How does a binder grip a surface where greasy side chains sit among charges and exposed backbone? It has to cover the nonpolar patches while replacing the hydrogen bonds that polar groups make with water. That is the problem a nanobody faces on this target, an oxidoreductase FAD/NAD(P)-binding domain-containing protein.

The target sequence: MWAEGPYGALTAQRRSRGKVLLVAGGVGITPMRALFETLPGASGDITLLYRANTTQDLALWGELAKIAEERGARLMYAVNSPDGERPDISAESLQRKIPDVDRHDVFMCGPPGFAQSVYEALRGAGVPARRIHHESFEM

The starting nanobody: EVQLVESGGGLVQPGGSLTLSCAASGFTVRNAIMAWYRQAPGKKRELVAFIAPDGITRYMDSVKGRFTISRDNAKNSVYLQMNSLRAEDTAVYYCAAQPLDGVELSWGQGTLVTVSS

Predicted starting complex, target first:
Amino acid sequence: MWAEGPYGALTAQRRSRGKVLLVAGGVGITPMRALFETLPGASGDITLLYRANTTQDLALWGELAKIAEERGARLMYAVNSPDGERPDISAESLQRKIPDVDRHDVFMCGPPGFAQSVYEALRGAGVPARRIHHESFEM
Amino acid sequence: EVQLVESGGGLVQPGGSLTLSCAASGFTVRNAIMAWYRQAPGKKRELVAFIAPDGITRYMDSVKGRFTISRDNAKNSVYLQMNSLRAEDTAVYYCAAQPLDGVELSWGQGTLVTVSS
């Protein structure tokens, strides 16, 4: 039996061995936090990558940390260095940082330029286009 | 390789104070979010406080005003000053490094704080 939540079509398409990568930028953190809290998954199955320009831009830090610890989920921040250098989110970097990244279903929400850059990196890392979902959100 | 070594835990009476230290190697603490987590027996580990590279600090509500996180970049170390300790603060305290380049947290081995009434 397949469980369905507010994101049921994508959940219903997954096999039990699939992992989920959530990618958030800007206000996209709000819907991604909701998925981070509610998506079915065992410890280690769910990863959230939260991109911001500065640490001041990180929202929901306490809630995200709590969800990660309660669920055994991975929380990763990608923030510009103090010198202003952007974090490395290349295909090679994502493969190194996220084991089996090519076996993840990806949900992402954020500014178009960021979303396009991550999409290209994930494609280069071996994630099929059909597994990468750009979320539109009404909040 | 990233290594985090906590020290300073021990037994303290309610209302007392302790300072926890975390010595970091393999990275520069200024370039990461540095955090303290704690885990009480039978409970999930929870975030206590963090300090960001720009110096912004954040605290869980239950420790706000009693605990202070600080960083010494020259010693590549992070501290947690714990004042007005309560029995519910009893836990193993973990130093954690959250790199800002999309890598997950690295953890220390923890230091035990016991607040006995």

Numbering is sequential along each chain and follows no antibody scheme. All structures and outcomes here are computed, with no measured affinity behind them.

Initially, the binder's CDR3 loop lies along the target strand from Arg74 to Tyr77, while CDR2 and the framework meet helical target residues, including Thr55, Trp61 and Glu69. Each step mutates the running best, at first this starting nanobody.

## Step 1: R30L, I56D, G102M

What do R30L, I56D and G102M do together? The binder's Arg30 rests on target Pro82, Ile56 touches target Gln56, and Gly102 shares a backbone hydrogen bond with target Tyr77. The variant comes out far behind in the prediction, with no reliable binding pose. Three loops change at once, so the cause is unclear.

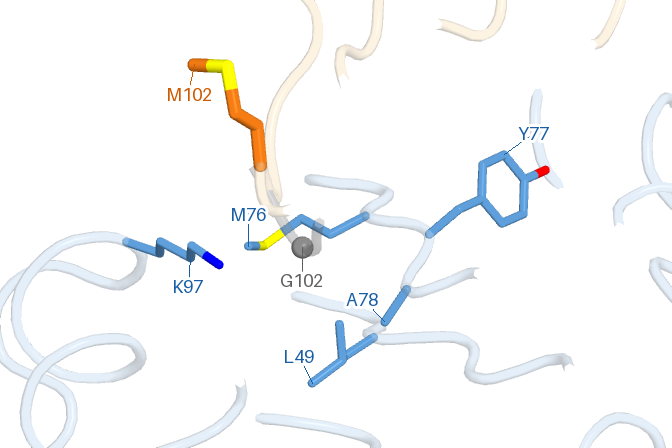
G102M overlaid on the earlier pose near target Met76, Tyr77 and Lys97, with the old residue gray, the new one orange and the target's residues blue. Dashes in these pictures mark polar contacts in a single prediction; some don't hold up in repeat predictions, and the text doesn't count them.

## Step 2: Q98H

What about Q98H, where the binder's glutamine lies against target Tyr77? This mutation is expected to enhance affinity, and it joins the running best. Histidine keeps the same partner, and its flat ring may fit against tyrosine better than a flexible amide side chain does.

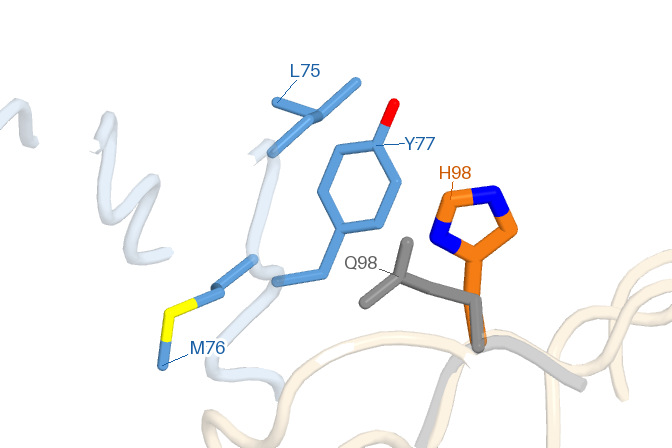
Q98H beside target Leu75, Met76 and Tyr77.

## Step 3: L100Q, G102V, E104R

How does CDR3 take L100Q, G102V and E104R? The leucine packs against target Val79 and bonds to its backbone, the glycine bonds to target Tyr77, and the glutamate forms a salt bridge with target Arg74. The calculation strongly disfavors the trio and finds no dependable pose. Losing both a nonpolar contact and a charge pair may contribute.

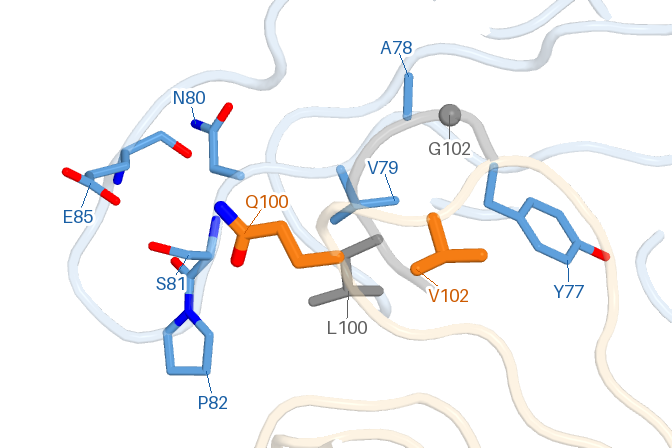
L100Q and G102V overlaid on the earlier pose near target Tyr77 and Val79.

## Step 4: P99L

Does P99L matter, when the proline only grazes target Tyr77? It is predicted to be highly deleterious. Leucine makes just as little contact, while elsewhere the binder's Ile33 and His98 meet target Trp61 and its Arg58 lets go. Proline restricts the backbone, so its likely role is to shape CDR3.

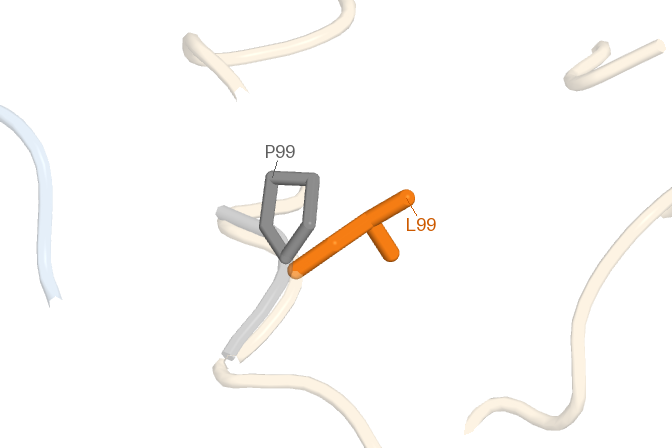
P99L, with no target residue close enough to draw.

## Step 5: P53L, P99L, D101G

What if P53L and D101G accompany P99L? The binder's Pro53 skims target Thr55 and Pro82, Pro99 skims target Tyr77, and the Asp101 backbone bonds to target Lys97. The result is far inferior by the score and cannot be placed with confidence. Removing two prolines and adding a glycine may leave the loops too flexible.

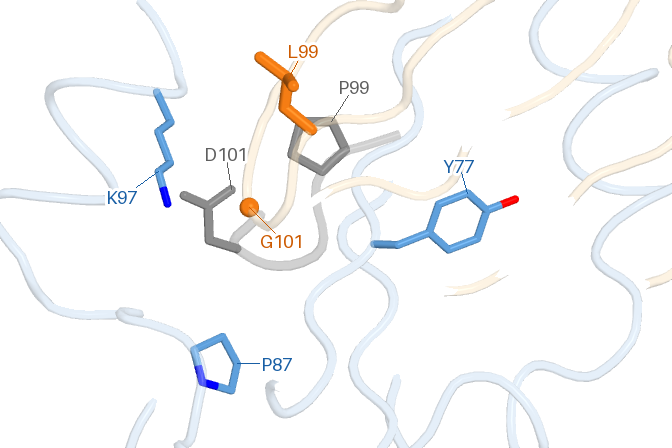
D101G and P99L with target Tyr77, Pro87 and Lys97.

## Step 6: G102V, V103G, E104R

What follows from G102V, V103G and E104R, at positions touching target Tyr77, Lys97 and Arg74 respectively? The set is predicted to be roughly neutral and is not kept. The binder's Val102 retains the backbone bond and adds packing against target Leu49, Ala78 and Lys97. Its Gly103 makes almost no contact, and its Arg104 brings a positive charge near target Arg74. Gains and losses plausibly cancel.

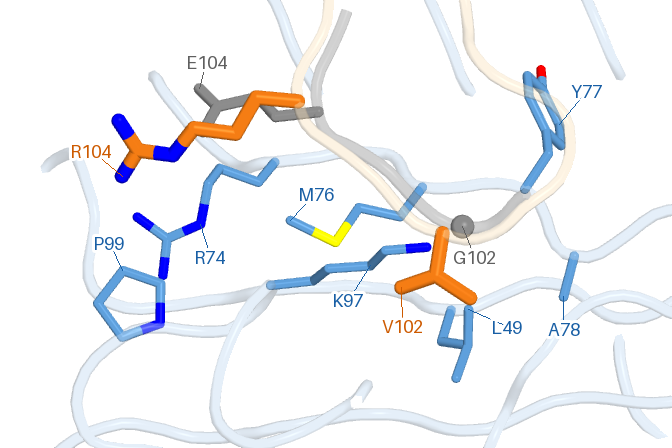
G102V and E104R with target Leu49, Arg74, Tyr77 and Lys97.

## Step 7: P53L

What does P53L do alone, replacing a proline that brushes target Thr55 and Pro82? It is expected to reduce affinity sharply. Leucine now packs against that threonine, and the binder's Asp54 reaches target Gln56. Added contacts do not explain the loss, but perhaps proline sets the CDR2 turn.

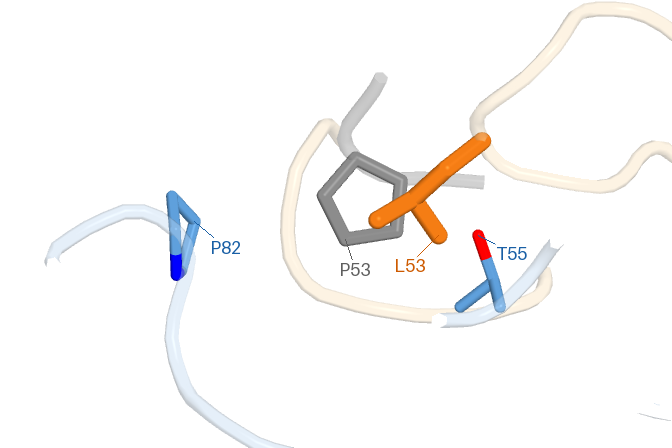
P53L beside target Thr55 and Pro82.

## Step 8: A52N, H98N, E104R

How do A52N, H98N and E104R fare, replacing side chains that meet target Thr55, Tyr77 and Arg74 respectively? They fall well behind in the prediction, and no convincing pose emerges. Giving up the histidine ring may be part of the cost, though this step cannot isolate it.

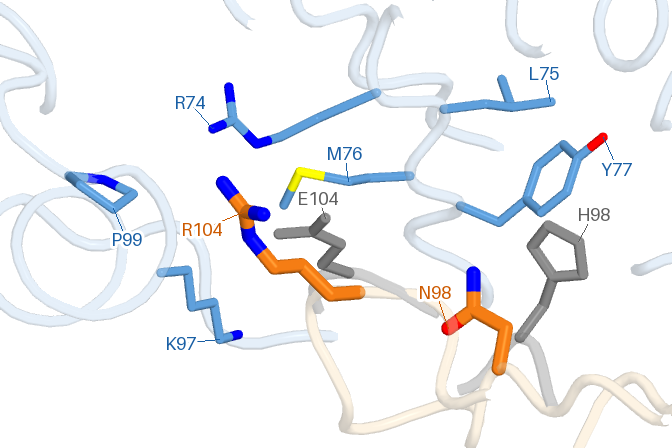
E104R and H98N overlaid on the earlier pose near target Arg74 and Tyr77.

## Step 9: L100Q, D101G, V103G

What happens with L100Q, D101G and V103G? The leucine sits on target Val79, while the aspartate and valine both engage target Lys97. This variant is heavily disfavored by the calculation, and its placement is uncertain. Two new glycines could loosen the loop just as it loses nonpolar surface.

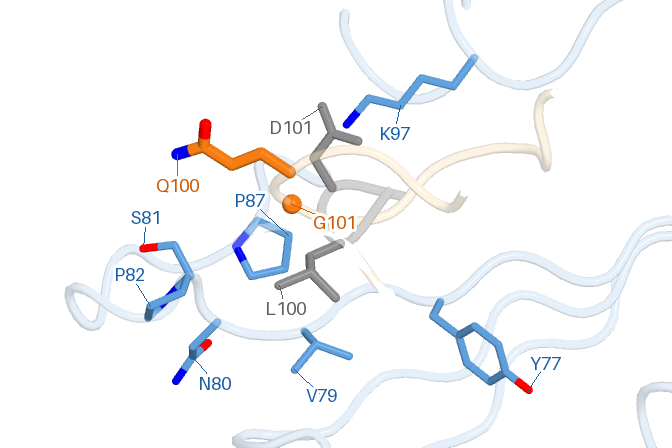
L100Q and D101G overlaid on the earlier pose near target Val79 and Lys97.

## Step 10: G102V, V103T, E104R

Where do G102V, V103T and E104R lead, revisiting the contacts with target Tyr77, Lys97 and Arg74? A large reduction in affinity is expected. The binder shifts: Thr103 pairs with the backbone of target Leu75, Arg104 reaches target Gly72, and Val102 loses the bond to target Tyr77. Only position 103 differs from step 6, suggesting that threonine there realigns the loop in this combination.

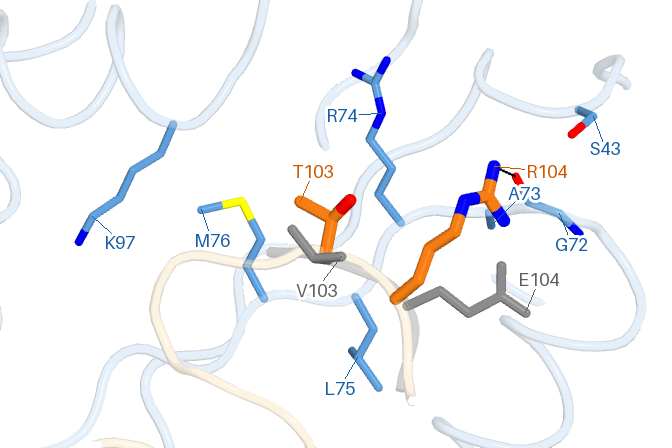
V103T and E104R near target Gly72, Arg74 and Leu75, with the old binder overlaid on the new pose.

## Step 11: D54S, I56R, E104Y

What is the effect of D54S, I56R and E104Y? The aspartate hydrogen-bonds to target Thr55, the isoleucine touches target Gln56, and the glutamate pairs with target Arg74. By the score, the variant is much inferior, and it lacks a trustworthy pose. Disturbing polar contacts in two loops might be responsible.

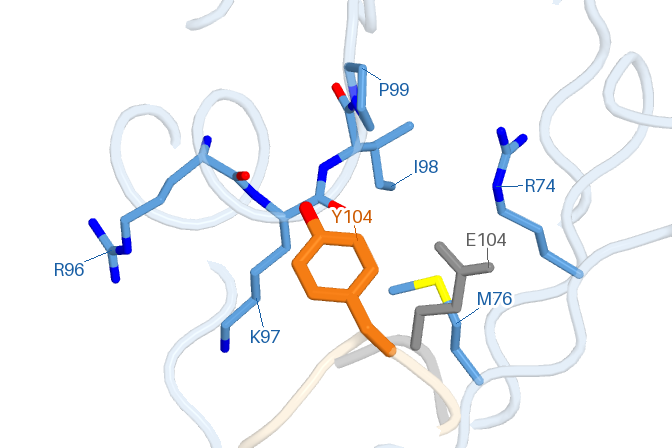
E104Y overlaid on the earlier pose near target Arg74, Met76 and Lys97.

## Step 12: I56M, D101E, E104R

How about I56M, D101E and E104R, where the old residues contact target Gln56, Lys97 and Arg74? Together they are predicted to be severely deleterious. The first two are chemically mild and the third reverses a charge, but without a reliable pose the contacts offer no explanation.

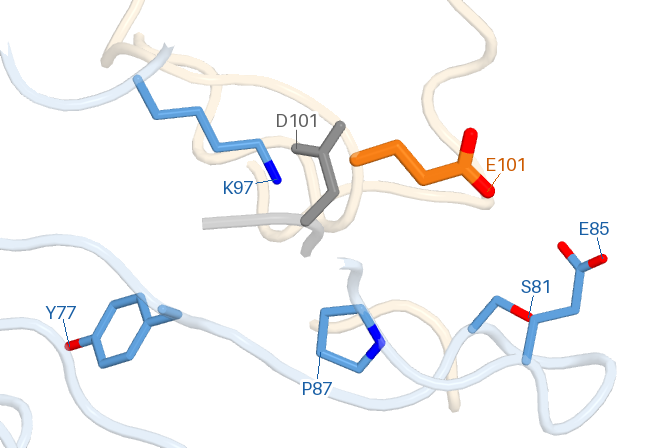
D101E overlaid on the earlier pose near target Pro87 and Lys97.

## Step 13: D101W, G102I, V103Y

What does added bulk from D101W, G102I and V103Y do? The glycine bonds to target Tyr77, and both its neighbors touch target Lys97. The prediction puts this design far behind, with no credible pose. Three large side chains in a row may be hard to accommodate.

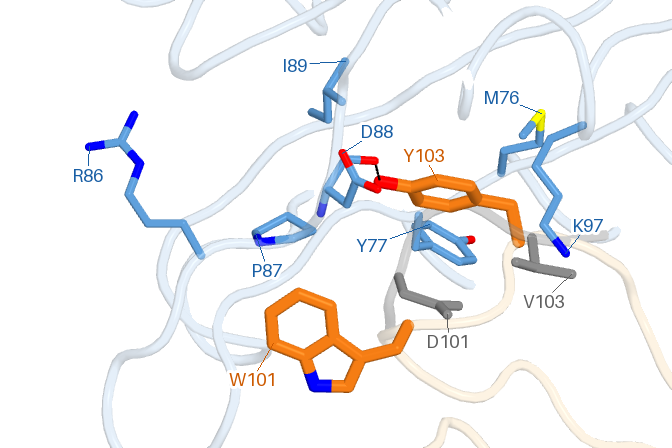
D101W and V103Y with target Met76, Pro87 and Lys97.

## Step 14: L100Q

What does L100Q do by itself, where leucine packs against target Val79 and bonds to its backbone? The calculation disfavors it strongly, and confidence in the pose disappears. Glutamine is similar in size but polar, so this spot probably needs a hydrophobic side chain. This mutation could be enough to account for steps 3 and 9.

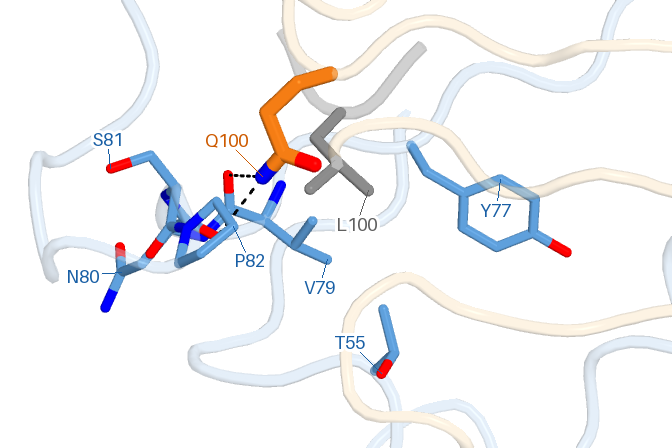
L100Q among target Thr55, Tyr77, Val79 and Pro82.

## Step 15: H98M, L100I, G102F

How do H98M, L100I and G102F play out? The histidine and glycine contact target Tyr77, and the leucine contacts target Val79. Affinity is expected to drop steeply. Yet both backbone bonds survive, and the new phenylalanine nestles among target Leu49, Met76, Ile89 and Leu94. The cost may lie in losing the histidine, or in lost packing against target Trp61, Ala65 and Glu69 elsewhere.

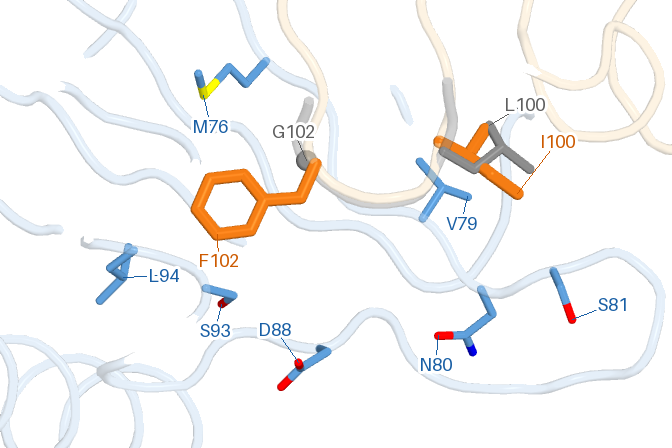
G102F and L100I with target Met76, Val79 and Leu94.

## Step 16: A52L, I56S, E104R

What comes of A52L, I56S and E104R, replacing residues that meet target Thr55, Gln56 and Arg74? The variant comes out ahead in the prediction and becomes the running best. The binder shifts, with Leu52 covering target Leu58 and Ala59, and Ser56 left nearly free. Its Arg30 gains a salt bridge to target Asp83, while its Arg104 sits near the like-charged target Arg74. The new packing and charge pair may outweigh that repulsion, but no single mutation can take the credit.

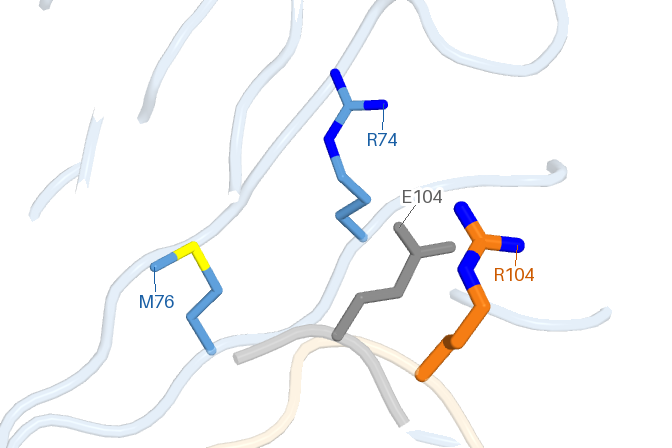
E104R beside target Arg74 and Met76.

## What this target wants

The best design overall carries A52L, I56S, Q98H and E104R. It is far superior to the start by the score, and its interface is predicted with confidence.

Its sequence: EVQLVESGGGLVQPGGSLTLSCAASGFTVRNAIMAWYRQAPGKKRELVAFILPDGSTRYMDSVKGRFTISRDNAKNSVYLQMNSLRAEDTAVYYCAAHPLDGVRLSWGQGTLVTVSS

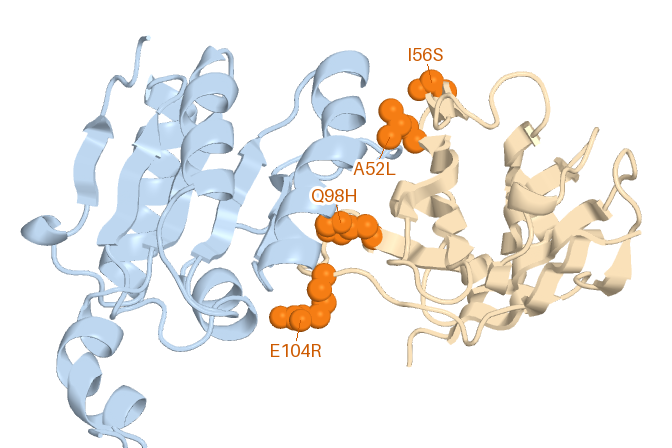
The whole final complex, with the target pale blue, the binder pale orange and side chains that differ from the start as orange spheres.

The predictions favor a binder that surrounds target Trp61 with nonpolar and aromatic side chains, here Ile33, Ala35, Tyr37, Leu47, Phe50 and Leu105. The binder's Leu52 extends that cover over target Leu58 and Ala59. Its His98, the only gain isolated by a single mutation, ends up hydrogen-bonding to target Trp61 and the Leu75 backbone while resting on target Tyr77.

They also favor hydrophobic leucine at binder position 100, against target Val79. Polar links from binder to target complete the modelled interface: Arg30 to Asp83, Asp54 to Thr55, and the backbones of Asp101 and Val103 to Lys97 and Leu75. Arginine at binder position 104 is tolerated in some combinations but never shown to help alone.

The calculations argue against putting glutamine at binder position 100 or trading the prolines at 53 and 99 for leucine. They also caution against chasing contacts with bulk, since a variant can gain packing and still be predicted to bind far less well.